# Side-chain swaps in an antibody Fv against a Propionibacteriaceae methyltransferase

This site on a SAM-dependent methyltransferase from Propionibacteriaceae mixes acidic and basic side chains with tryptophan, proline and aliphatic surface. A binder must cover the nonpolar patches while compensating for the water it strips from neighboring charges.

Target sequence, possibly a single domain: MSAQRAAAQCWQAIAAVLTGERPEPPARPDWRADSVADWLVSLGWDRQALGERRRHCQQERLVWPDRLPDDLASGLEFARYSALLAEVRRLLGVDGLPSAIHHGPRIIGPAEERLLREVPPHSVQS

Starting antibody Fv: VH: QVQLQQSGPELVKPGASVKISCKASGYTSTDDNMNWVKQRPGQGLEWIGRIFFRYGFTNYSEKFKGKATLTADKSSSTAYMHLSSLTSVDSAVYFCARLGEGYSPRYPMEYWGQGTSVTVSS VL: DILLTQSPAILSVSPGERVSLSCRASQSVSKYLHWYQQRTNGSPRPLIKYATTLLSGIPSRFSGSGSGTDFTLNINSVESEDIADYFCQQAGTQYSTFGAGTKLELK

In silico complex, binder last:
Amino acid sequence: MSAQRAAAQCWQAIAAVLTGERPEPPARPDWRADSVADWLVSLGWDRQALGERRRHCQQERLVWPDRLPDDLASGLEFARYSALLAEVRRLLGVDGLPSAIHHGPRIIGPAEERLLREVPPHSVQS
Amino acid sequence: QVQLQQSGPELVKPGASVKISCKASGYTSTDDNMNWVKQRPGQGLEWIGRIFFRYGFTNYSEKFKGKATLTADKSSSTAYMHLSSLTSVDSAVYFCARLGEGYSPRYPMEYWGQGTSVTVSS
Amino acid sequence: DILLTQSPAILSVSPGERVSLSCRASQSVSKYLHWYQQRTNGSPRPLIKYATTLLSGIPSRFSGSGSGTDFTLNINSVESEDIADYFCQQAGTQYSTFGAGTKLELK
């Protein structure tokens, strides 16, 4: 399996468990969490949208992140996938319980700072 | 201040292809995107798609899949749209437009190019 | 696909009149609806973002209202420079759409 094909499978797996959708990954996926996070934001899955999905699943007593589909699990580089998923969740602010509890200073790297700036207004019903 | 400069008008025969460019200048950020919008004479606006410069991510309107191909050259801050198998319904003005404040699809298209006229004549 | 229906298609007004332009979405887009003005031979320019927020440099006679599926652009006293086409655009998904537009013209 080519390195690009293995990365594409991981990107799609991450999207599937976070969003419930299976968008086509780009032609040249890499193994950087900020690349995956930027891709999800480009699809409309920013920090706010993912947070809302997580809260919805919690309220409905549904598992989130979603169960990984079997066809995406087959042949997946699981250790690499798990590490990438964890960092994507951190970059998009969905890496812990919905309430944000900090136990010490938080270091925000350049990628997370950029993604924090991608915060369109919160959705409201009129 | 952000400015978008598009390539000049095109007059082509049916069945031909055309590639339109949109060069961005005046950016305050290195992470950018470009939207493309079609407007036929006397008609409304149709969104074609969007490309994200950093990684080449694309989103296409279903109507334009197979018709339009979006690419970008990050080093020159230039986006390109390739239109294939042209027919008379492809005669239009084509705009490039950049989202304001970032690249989330929820932002408005804040900056627009001057438009590129494409005329497909038999 | 989210369809945007703008009405009326053409609106004839006298200077100083108050006008309201309608945009209806086939499904909810929350507040992610933007309004654009396009003068003859010009490029579109945004007027209102997120249904209600006036962009910088846009005259205060313009305002927007609505959320979900029903949205309105208001001009409280039309000036001759406001003669243009007006488009709504939804950004509720990664797949944007525009309404067909309302042409504002002088009587």
């Amino acid at each position: 399996m080519s390195a690009q094909r293995a990365a594409a499978q991981c990107w799609q797996a991450i999207a599937a468990v976070l969003t419930g959708e299976r968008p086509e990954p780009p032609a040249r996926p890499d193994w950087r969490a900020d690349s995956v996070a930027d891709w999800l934001v480009s699809l409309g899955w920013d920090r706010q949208a993912l947070g809302e999905r997580r809260r919805h699943c919690q309220q409905e007593r549904l598992v989130w992140p979603d169960r990984l589909p079997d066809d995406l699990a087959s042949g997946l580089e699981f250790a690499r996938y798990s590490a990438l998923l964890a960092e994507v969740r951190r970059l998009l602010g969905v890496d812990g319980l919905p309430s944000a509890i900090h136990h010490g200073p938080r270091i925000i790297g350049p990628a997370e700072e950029r993604l924090l700036r991608e915060v369109p207004p919160h959705s409201v019903q009129s | 201040q952000v400015q978008l400069q598009q390539s000049g008008p095109e007059l082509v025969k049916p069945g031909a292809s055309v590639k339109i460019s949109c060069k961005a200048s005046g950016y305050t950020s290195t992470d950018d995107n470009m939207n493309w919008v079609k407007q036929r004479p006397g008609q409304g606006l149709e969104w074609i798609g969007r490309i994200f410069f950093r990684y080449g991510f694309t989103n296409y309107s279903e109507k334009f899949k197979g018709k339009a191909t979006l690419t970008a050259d990050k080093s020159s801050s230039t986006a390109y749209m390739h239109l294939s198998s042209l027919t008379s319904v492809d005669s239009a003005v084509y705009f490039c437009a950049r989202l304001g404040e970032g690249y989330s699809p929820r932002y408005p298209m804040e900056y627009w190019g001057q438009g590129t006229s494409v005329t497909v004549s038999s | 696909d989210i369809l945007l229906t703008q009405s009326p298609a053409i609106l004839s007004v006298s200077p100083g009149e108050r006008v309201s332009l309608s945009c209806r979405a086939s499904q909810s887009v929350s507040k992610y609806l933007h309004w654009y003005q396009q003068r003859t031979n010009g490029s579109p320019r945004p007027l209102i973002k997120y249904a209600t927020t006036l962009l910088s440099g846009i005259p205060s006679r313009f305002s927007g209202s609505g959320s979900g599926t029903d949205f309105t652009l208001n001009i409280n006293s039309v000036e001759s420079e406001d003669i243009a086409d007006y488009f709504c655009q939804q950004a509720g998904t990664q797949y944007s759409t525009f309404g067909a537009g309302t042409k504002l013209e002088l009587k």

Numbering is sequential along each chain. All structures and effects come from computational modelling of the interface, not from measurement. Each variant is made from and compared with the parent, the best design up to that point.

## 1. Heavy-chain F52N

Heavy-chain Phe52 in CDR-H2 rests against target Asp38. The F52N swap is predicted to destabilize the complex severely. No reliable binding pose emerges, possibly because a small amide cannot replace the ring's broad packing surface.

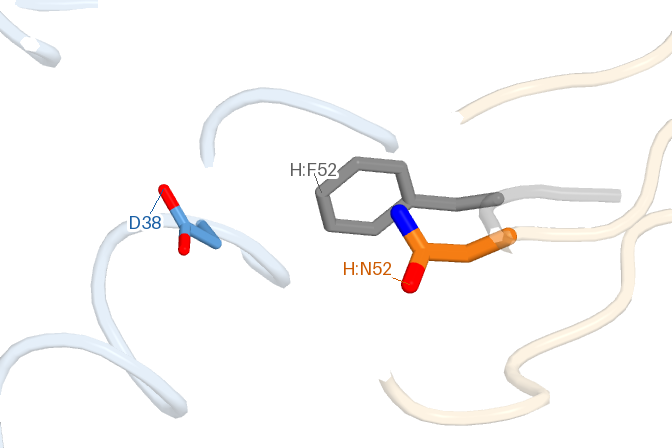
Heavy-chain F52N is overlaid on the parent's pose beside target Asp38, with the old side chain gray, the new one orange and the target blue. These views use one predicted model apiece and draw its polar contacts as dashes; the text goes by what most predictions agree on, which may be fewer bonds.

## 2. Light-chain Y32Q

Y32Q replaces light-chain Tyr32 in CDR-L1, which hydrogen-bonds to the backbone of target Pro121. Predicted affinity is essentially unchanged, and the parent stays. Glutamine only grazes target His122, suggesting that the original bond contributes little in this pose.

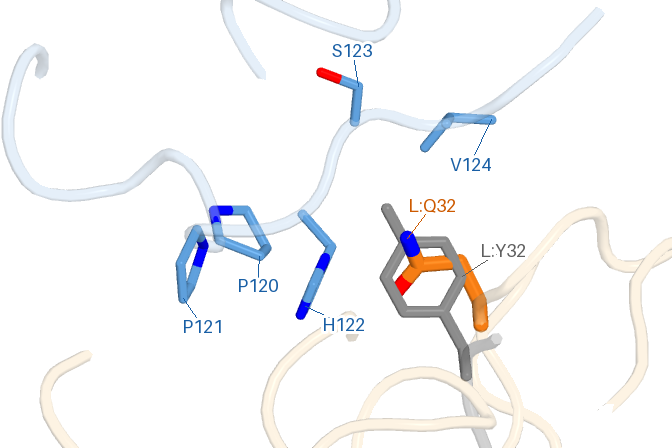
Light-chain Y32Q is shown with target Pro120 through Val124.

## 3. Heavy-chain F57L

Heavy-chain Phe57 in CDR-H2 lies against target Trp11, Pro26, Asp38 and Trp39. Swapping it for leucine brings a large predicted loss, and the binder's placement becomes uncertain. Hydrophobicity alone seems insufficient: a flat ring probably fits these tryptophans and the proline better than a branched chain does.

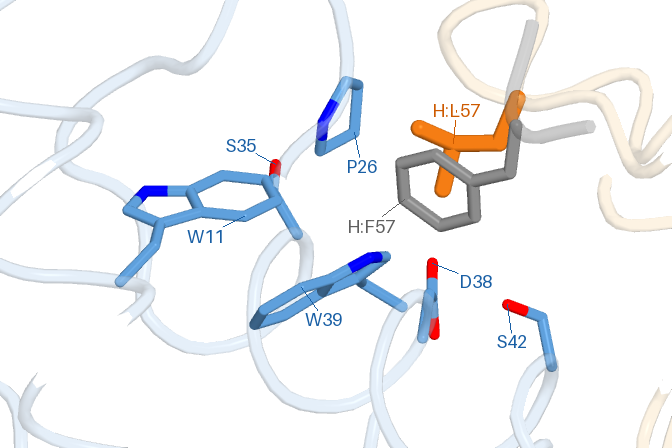
Heavy-chain F57L appears among target Trp11, Pro26, Asp38 and Trp39.

## 4. Heavy-chain F57E

F57E puts glutamate where the same heavy-chain ring meets the target's tryptophan patch. Predicted affinity decreases sharply, with no dependable pose. The likely costs are lost aromatic packing and a new negative charge near target Asp38.

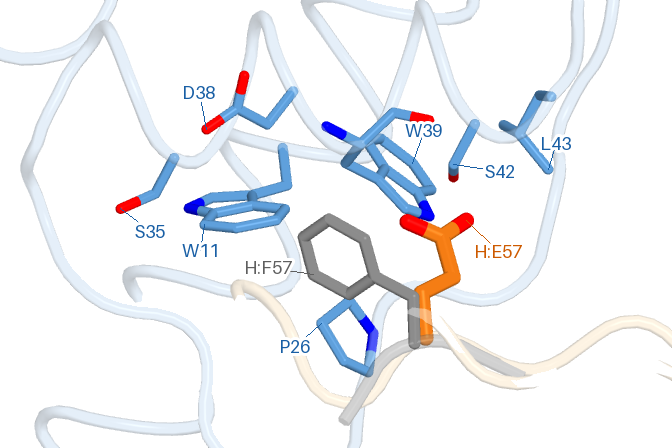
Heavy-chain F57E is placed on the parent's pose near target Trp11, Pro26, Asp38 and Trp39.

## 5. Heavy-chain N59D

Heavy-chain Asn59 in CDR-H2 makes only glancing contact with target Ser42 and Leu43. N59D is predicted to destabilize the complex greatly and leaves its geometry unresolved. Such light contacts do not explain the size of the effect, although trading a hydrogen-bond donor for a negative charge may suit this partly acidic surface poorly.

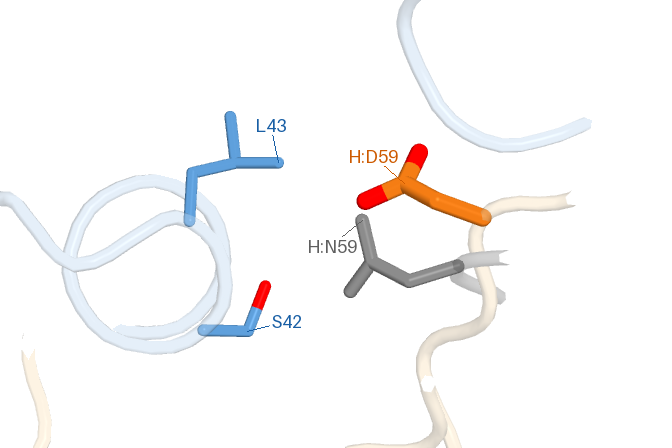
Heavy-chain N59D is shown beside target Ser42 and Leu43.

## 6. Heavy-chain Y55E with light-chain Y32K and Y50V

Three tyrosines change together. Heavy-chain Tyr55 in CDR-H2 contacts target Ser35 and Asp38, hydrogen-bonding to the latter, while light-chain Tyr32 and Tyr50 (CDR-L2) both engage target Pro121. The result is a large predicted loss without a credible pose. Glutamate may repel target Asp38, but the variant cannot separate the swaps.

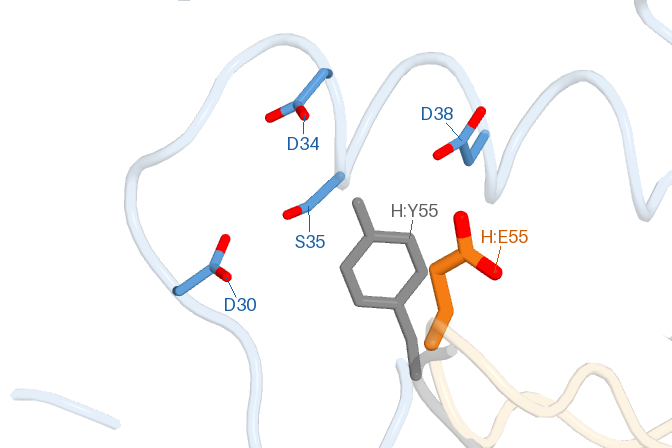
Heavy-chain Y55E is overlaid on the parent's pose with target Asp30, Asp34, Ser35 and Asp38.

## 7. Heavy-chain F52V, F57L and S104Y

These swaps replace both heavy-chain phenylalanines that touch target Asp38, along with heavy-chain Ser104 in CDR-H3, whose backbone hydrogen-bonds to target Glu118. Predicted affinity decreases steeply, and no new contacts can be assigned. F57L alone already causes a large loss, so the other swaps cannot be judged.

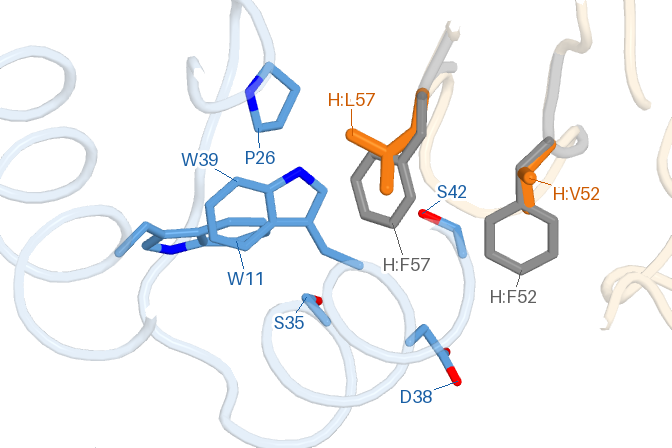
Heavy-chain F57L and F52V are set on the parent's pose near target Trp11, Pro26, Asp38 and Trp39.

## 8. Heavy-chain F52Y and Y103W with light-chain S96L

Heavy-chain Phe52 touches target Asp38. Heavy-chain Tyr103 in CDR-H3 contacts target Asp38, Val41 and Glu118, with hydrogen bonds to both acids, whereas light-chain Ser96 in CDR-L3 has no consistent partner. Together, the swaps are predicted to stabilize the complex, and all three carry forward.

Heavy-chain Tyr52 now meets target Ser42, and heavy-chain Trp103 retains packing against target Asp38 and the backbone bond to Glu118. Light-chain Leu96 makes no lasting contact, and heavy-chain Asp31 loses its packing against target Arg114. Larger aromatics may fill the interface better, though no single swap can be credited.

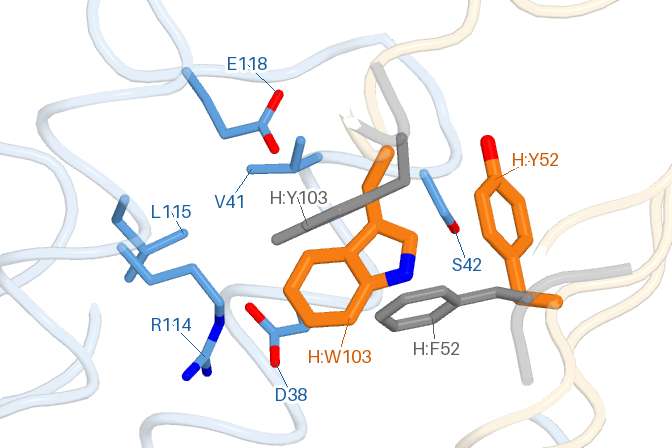
Heavy-chain Y103W and F52Y appear with target Asp38, Val41, Ser42 and Glu118.

## 9. Heavy-chain R54Y and Y55G with light-chain T93S

In the new parent, heavy-chain Arg54 in CDR-H2 forms a salt bridge with target Asp38 and lies near target Arg114. Heavy-chain Tyr55 still engages target Ser35 and Asp38, while light-chain Thr93 in CDR-L3 has no regular contact. A large predicted loss follows the swaps, and the pose is undetermined. Removing two partners of target Asp38 at once is a plausible cause.

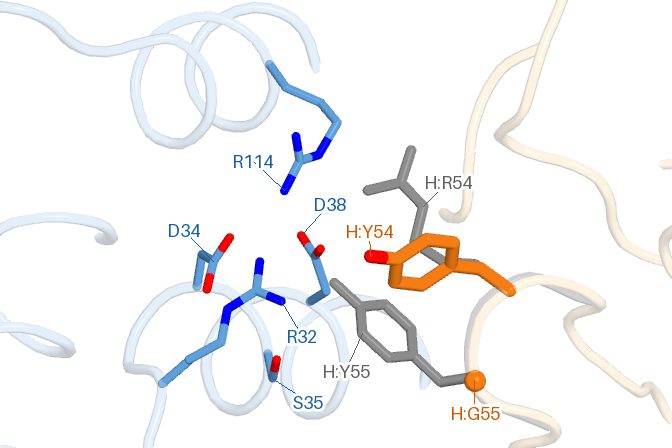
Heavy-chain R54Y and Y55G are overlaid on the parent's pose near target Asp34, Ser35, Asp38 and Arg114.

## 10. Heavy-chain P105I

Heavy-chain Pro105 in CDR-H3 sits against target Ser42 and Gly44. With isoleucine there, predicted affinity increases, and this variant becomes the parent.

The pose shifts, and heavy-chain Ile105 contacts target Asp46 through both packing and a backbone hydrogen bond. Heavy-chain Tyr52, Arg54 and Tyr55 gain packing against target Val41, Asp34 and Trp11, respectively, while Tyr55 gives up its contacts with target Asp38. Replacing proline supplies a backbone NH and relaxes a constraint on the loop, which may permit this arrangement.

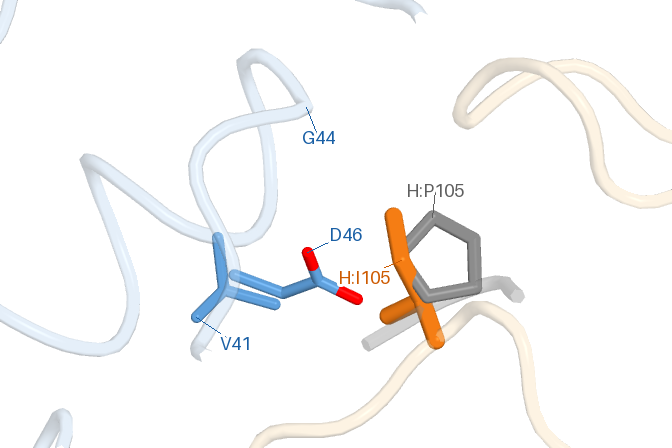
Heavy-chain P105I is shown with target Val41, Gly44 and Asp46, with the earlier binder overlaid on the new pose.

## 11. Light-chain S30M

Light-chain Ser30 in CDR-L1 has no persistent target contact in the current parent. S30M is predicted to destabilize the complex strongly, leaving no trustworthy pose. The contacts offer no explanation.

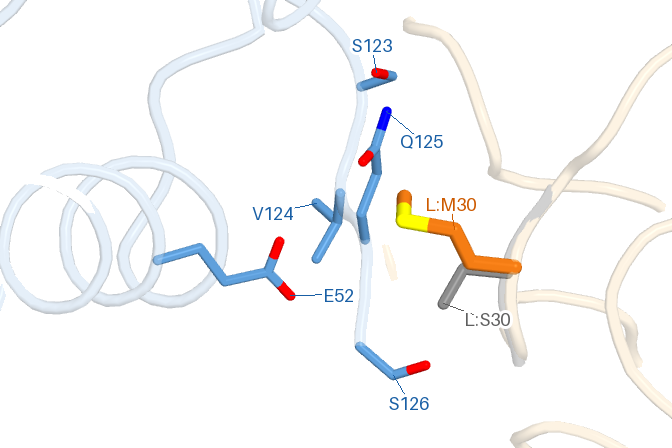
Light-chain S30M is placed on the parent's pose with target Glu52 and Ser123 through Ser126.

## 12. Heavy-chain G102N

Heavy-chain Gly102 in CDR-H3 just brushes target Arg47. G102N gives a predicted gain and is carried forward.

Asparagine touches target Arg47 just as lightly. Elsewhere, heavy-chain Tyr52 gains packing against target Asp38 and heavy-chain Arg54 no longer lies near target Arg32, although heavy-chain Asp32 approaches the like-charged target Asp38. The benefit may be indirect, through a change in loop shape.

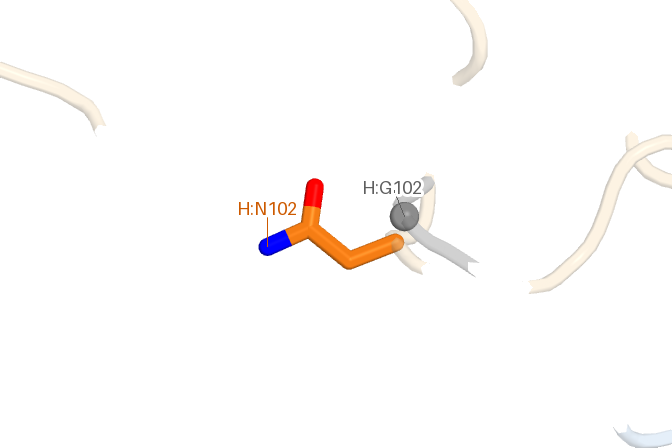
Heavy-chain G102N is shown with no target residue near enough to draw.

## 13. Heavy-chain R54Y

Here R54Y acts alone, replacing the heavy-chain arginine that lies along target Asp34 and Asp38 and forms a salt bridge with the latter. Predicted affinity decreases greatly, and the binder cannot be placed with confidence. A neutral ring presumably cannot substitute for a positive charge beside these carboxylates.

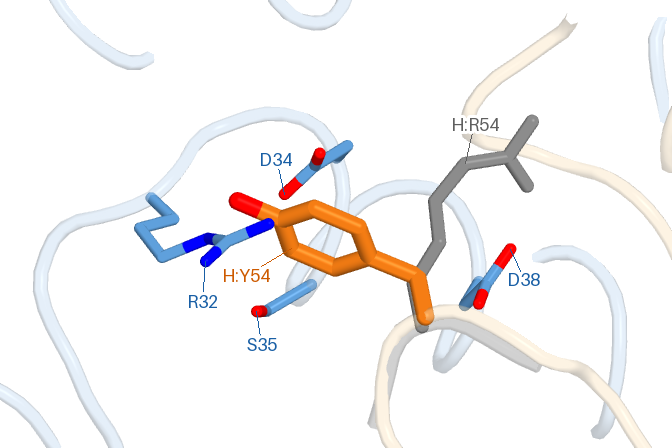
Heavy-chain R54Y is overlaid on the parent's pose with target Arg32, Asp34, Ser35 and Asp38.

## 14. Heavy-chain Y55G

Heavy-chain Tyr55 now rests on target Trp11, Pro26 and Ser35 and hydrogen-bonds to the backbone of target Arg28. The swap to glycine yields a predicted loss. Only a faint contact with target Asp38 remains, so the missing ring and hydroxyl probably account for the effect.

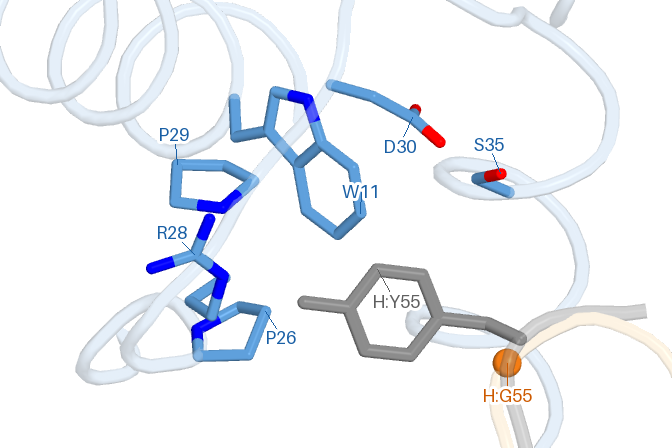
Heavy-chain Y55G appears with target Trp11, Pro26, Arg28 and Ser35.

## 15. Light-chain Y32R

In this parent, light-chain Tyr32 lies against target Gln48 and Glu52 and hydrogen-bonds to the glutamate. Arginine in its place is predicted to destabilize the complex severely, and no clear pose results. It could in principle pair with target Glu52, but may fit less well than the ring. The earlier tolerance of glutamine belongs to a different pose with different partners.

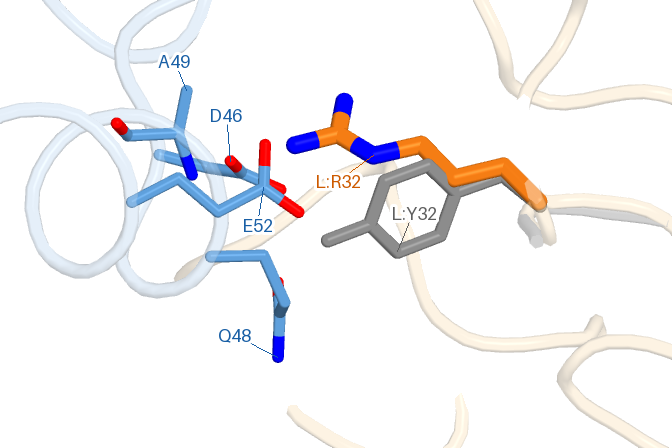
Light-chain Y32R is set on the parent's pose near target Asp46, Gln48, Ala49 and Glu52.

## 16. Heavy-chain D32K, Y52W and W103K

Heavy-chain Asp32 in CDR-H1 sits near target Asp38, and heavy-chain Tyr52 covers target Asp38, Val41 and Ser42. Heavy-chain Trp103 contacts target Asp34, Ala37, Asp38, Arg47, Leu91 and Leu92, and its backbone bonds to that of Arg47. With all three swapped, predicted affinity decreases, and the parent stays.

In a shifted pose, heavy-chain Trp52 keeps the same partners, but neither lysine finds a steady one. Heavy-chain Ser104 and Ile105 lose hydrogen bonds to target Gln48 and Asp46, while heavy-chain Tyr55 gains one to the backbone of target Asp30. Losing the packing of heavy-chain Trp103 is a likely cause, though it is not isolated.

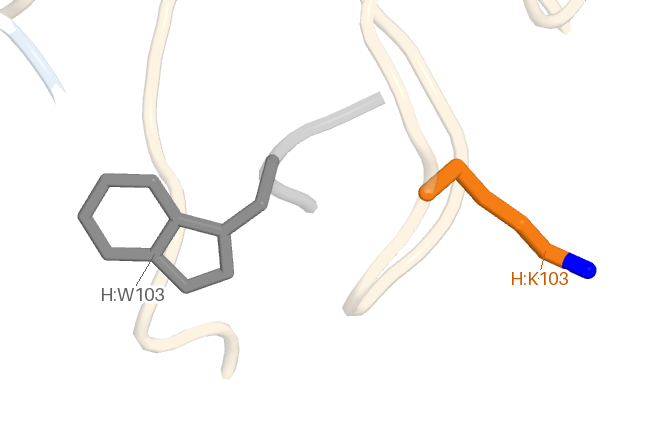
Heavy-chain W103K is shown with the parent overlaid on the new pose and no target residue close enough to draw.

## The resulting design and what the target favors

Variant 12 is the best design, with a large predicted gain over the start. It carries heavy-chain F52Y, G102N, Y103W and P105I, plus light-chain S96L.

Final sequence: VH: QVQLQQSGPELVKPGASVKISCKASGYTSTDDNMNWVKQRPGQGLEWIGRIYFRYGFTNYSEKFKGKATLTADKSSSTAYMHLSSLTSVDSAVYFCARLGENWSIRYPMEYWGQGTSVTVSS VL: DILLTQSPAILSVSPGERVSLSCRASQSVSKYLHWYQQRTNGSPRPLIKYATTLLSGIPSRFSGSGSGTDFTLNINSVESEDIADYFCQQAGTQYLTFGAGTKLELK

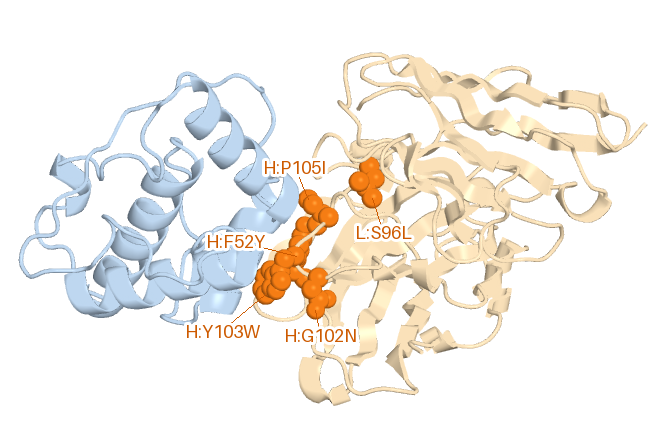
The whole final complex shows the target in pale blue, the binder in pale orange and the side chains changed from the start as orange spheres.

The predictions favor an interface carried by two heavy-chain loops. In CDR-H2, they favor aromatic rings at positions 55 and 57 against target Trp11 and Pro26, and another at 52 over target Asp38, Val41 and Ser42. Heavy-chain Arg54 supplies the countercharge to target Asp38, and neutral heavy-chain Asn59 bonds to the backbone of target Ser42.

In CDR-H3, they favor asparagine over glycine at 102 and isoleucine over proline at 105. In the preferred pose, heavy-chain Trp103 reaches target Leu91 and Leu92 and heavy-chain Arg106 pairs with target Asp46, though neither position is tested alone. Light-chain Tyr32 adds packing and a hydrogen bond at target Glu52.

The predictions disfavor stripping the CDR-H2 rings, removing that loop's arginine or adding acids to it. They also disfavor methionine at light-chain position 30 and arginine at light-chain position 32.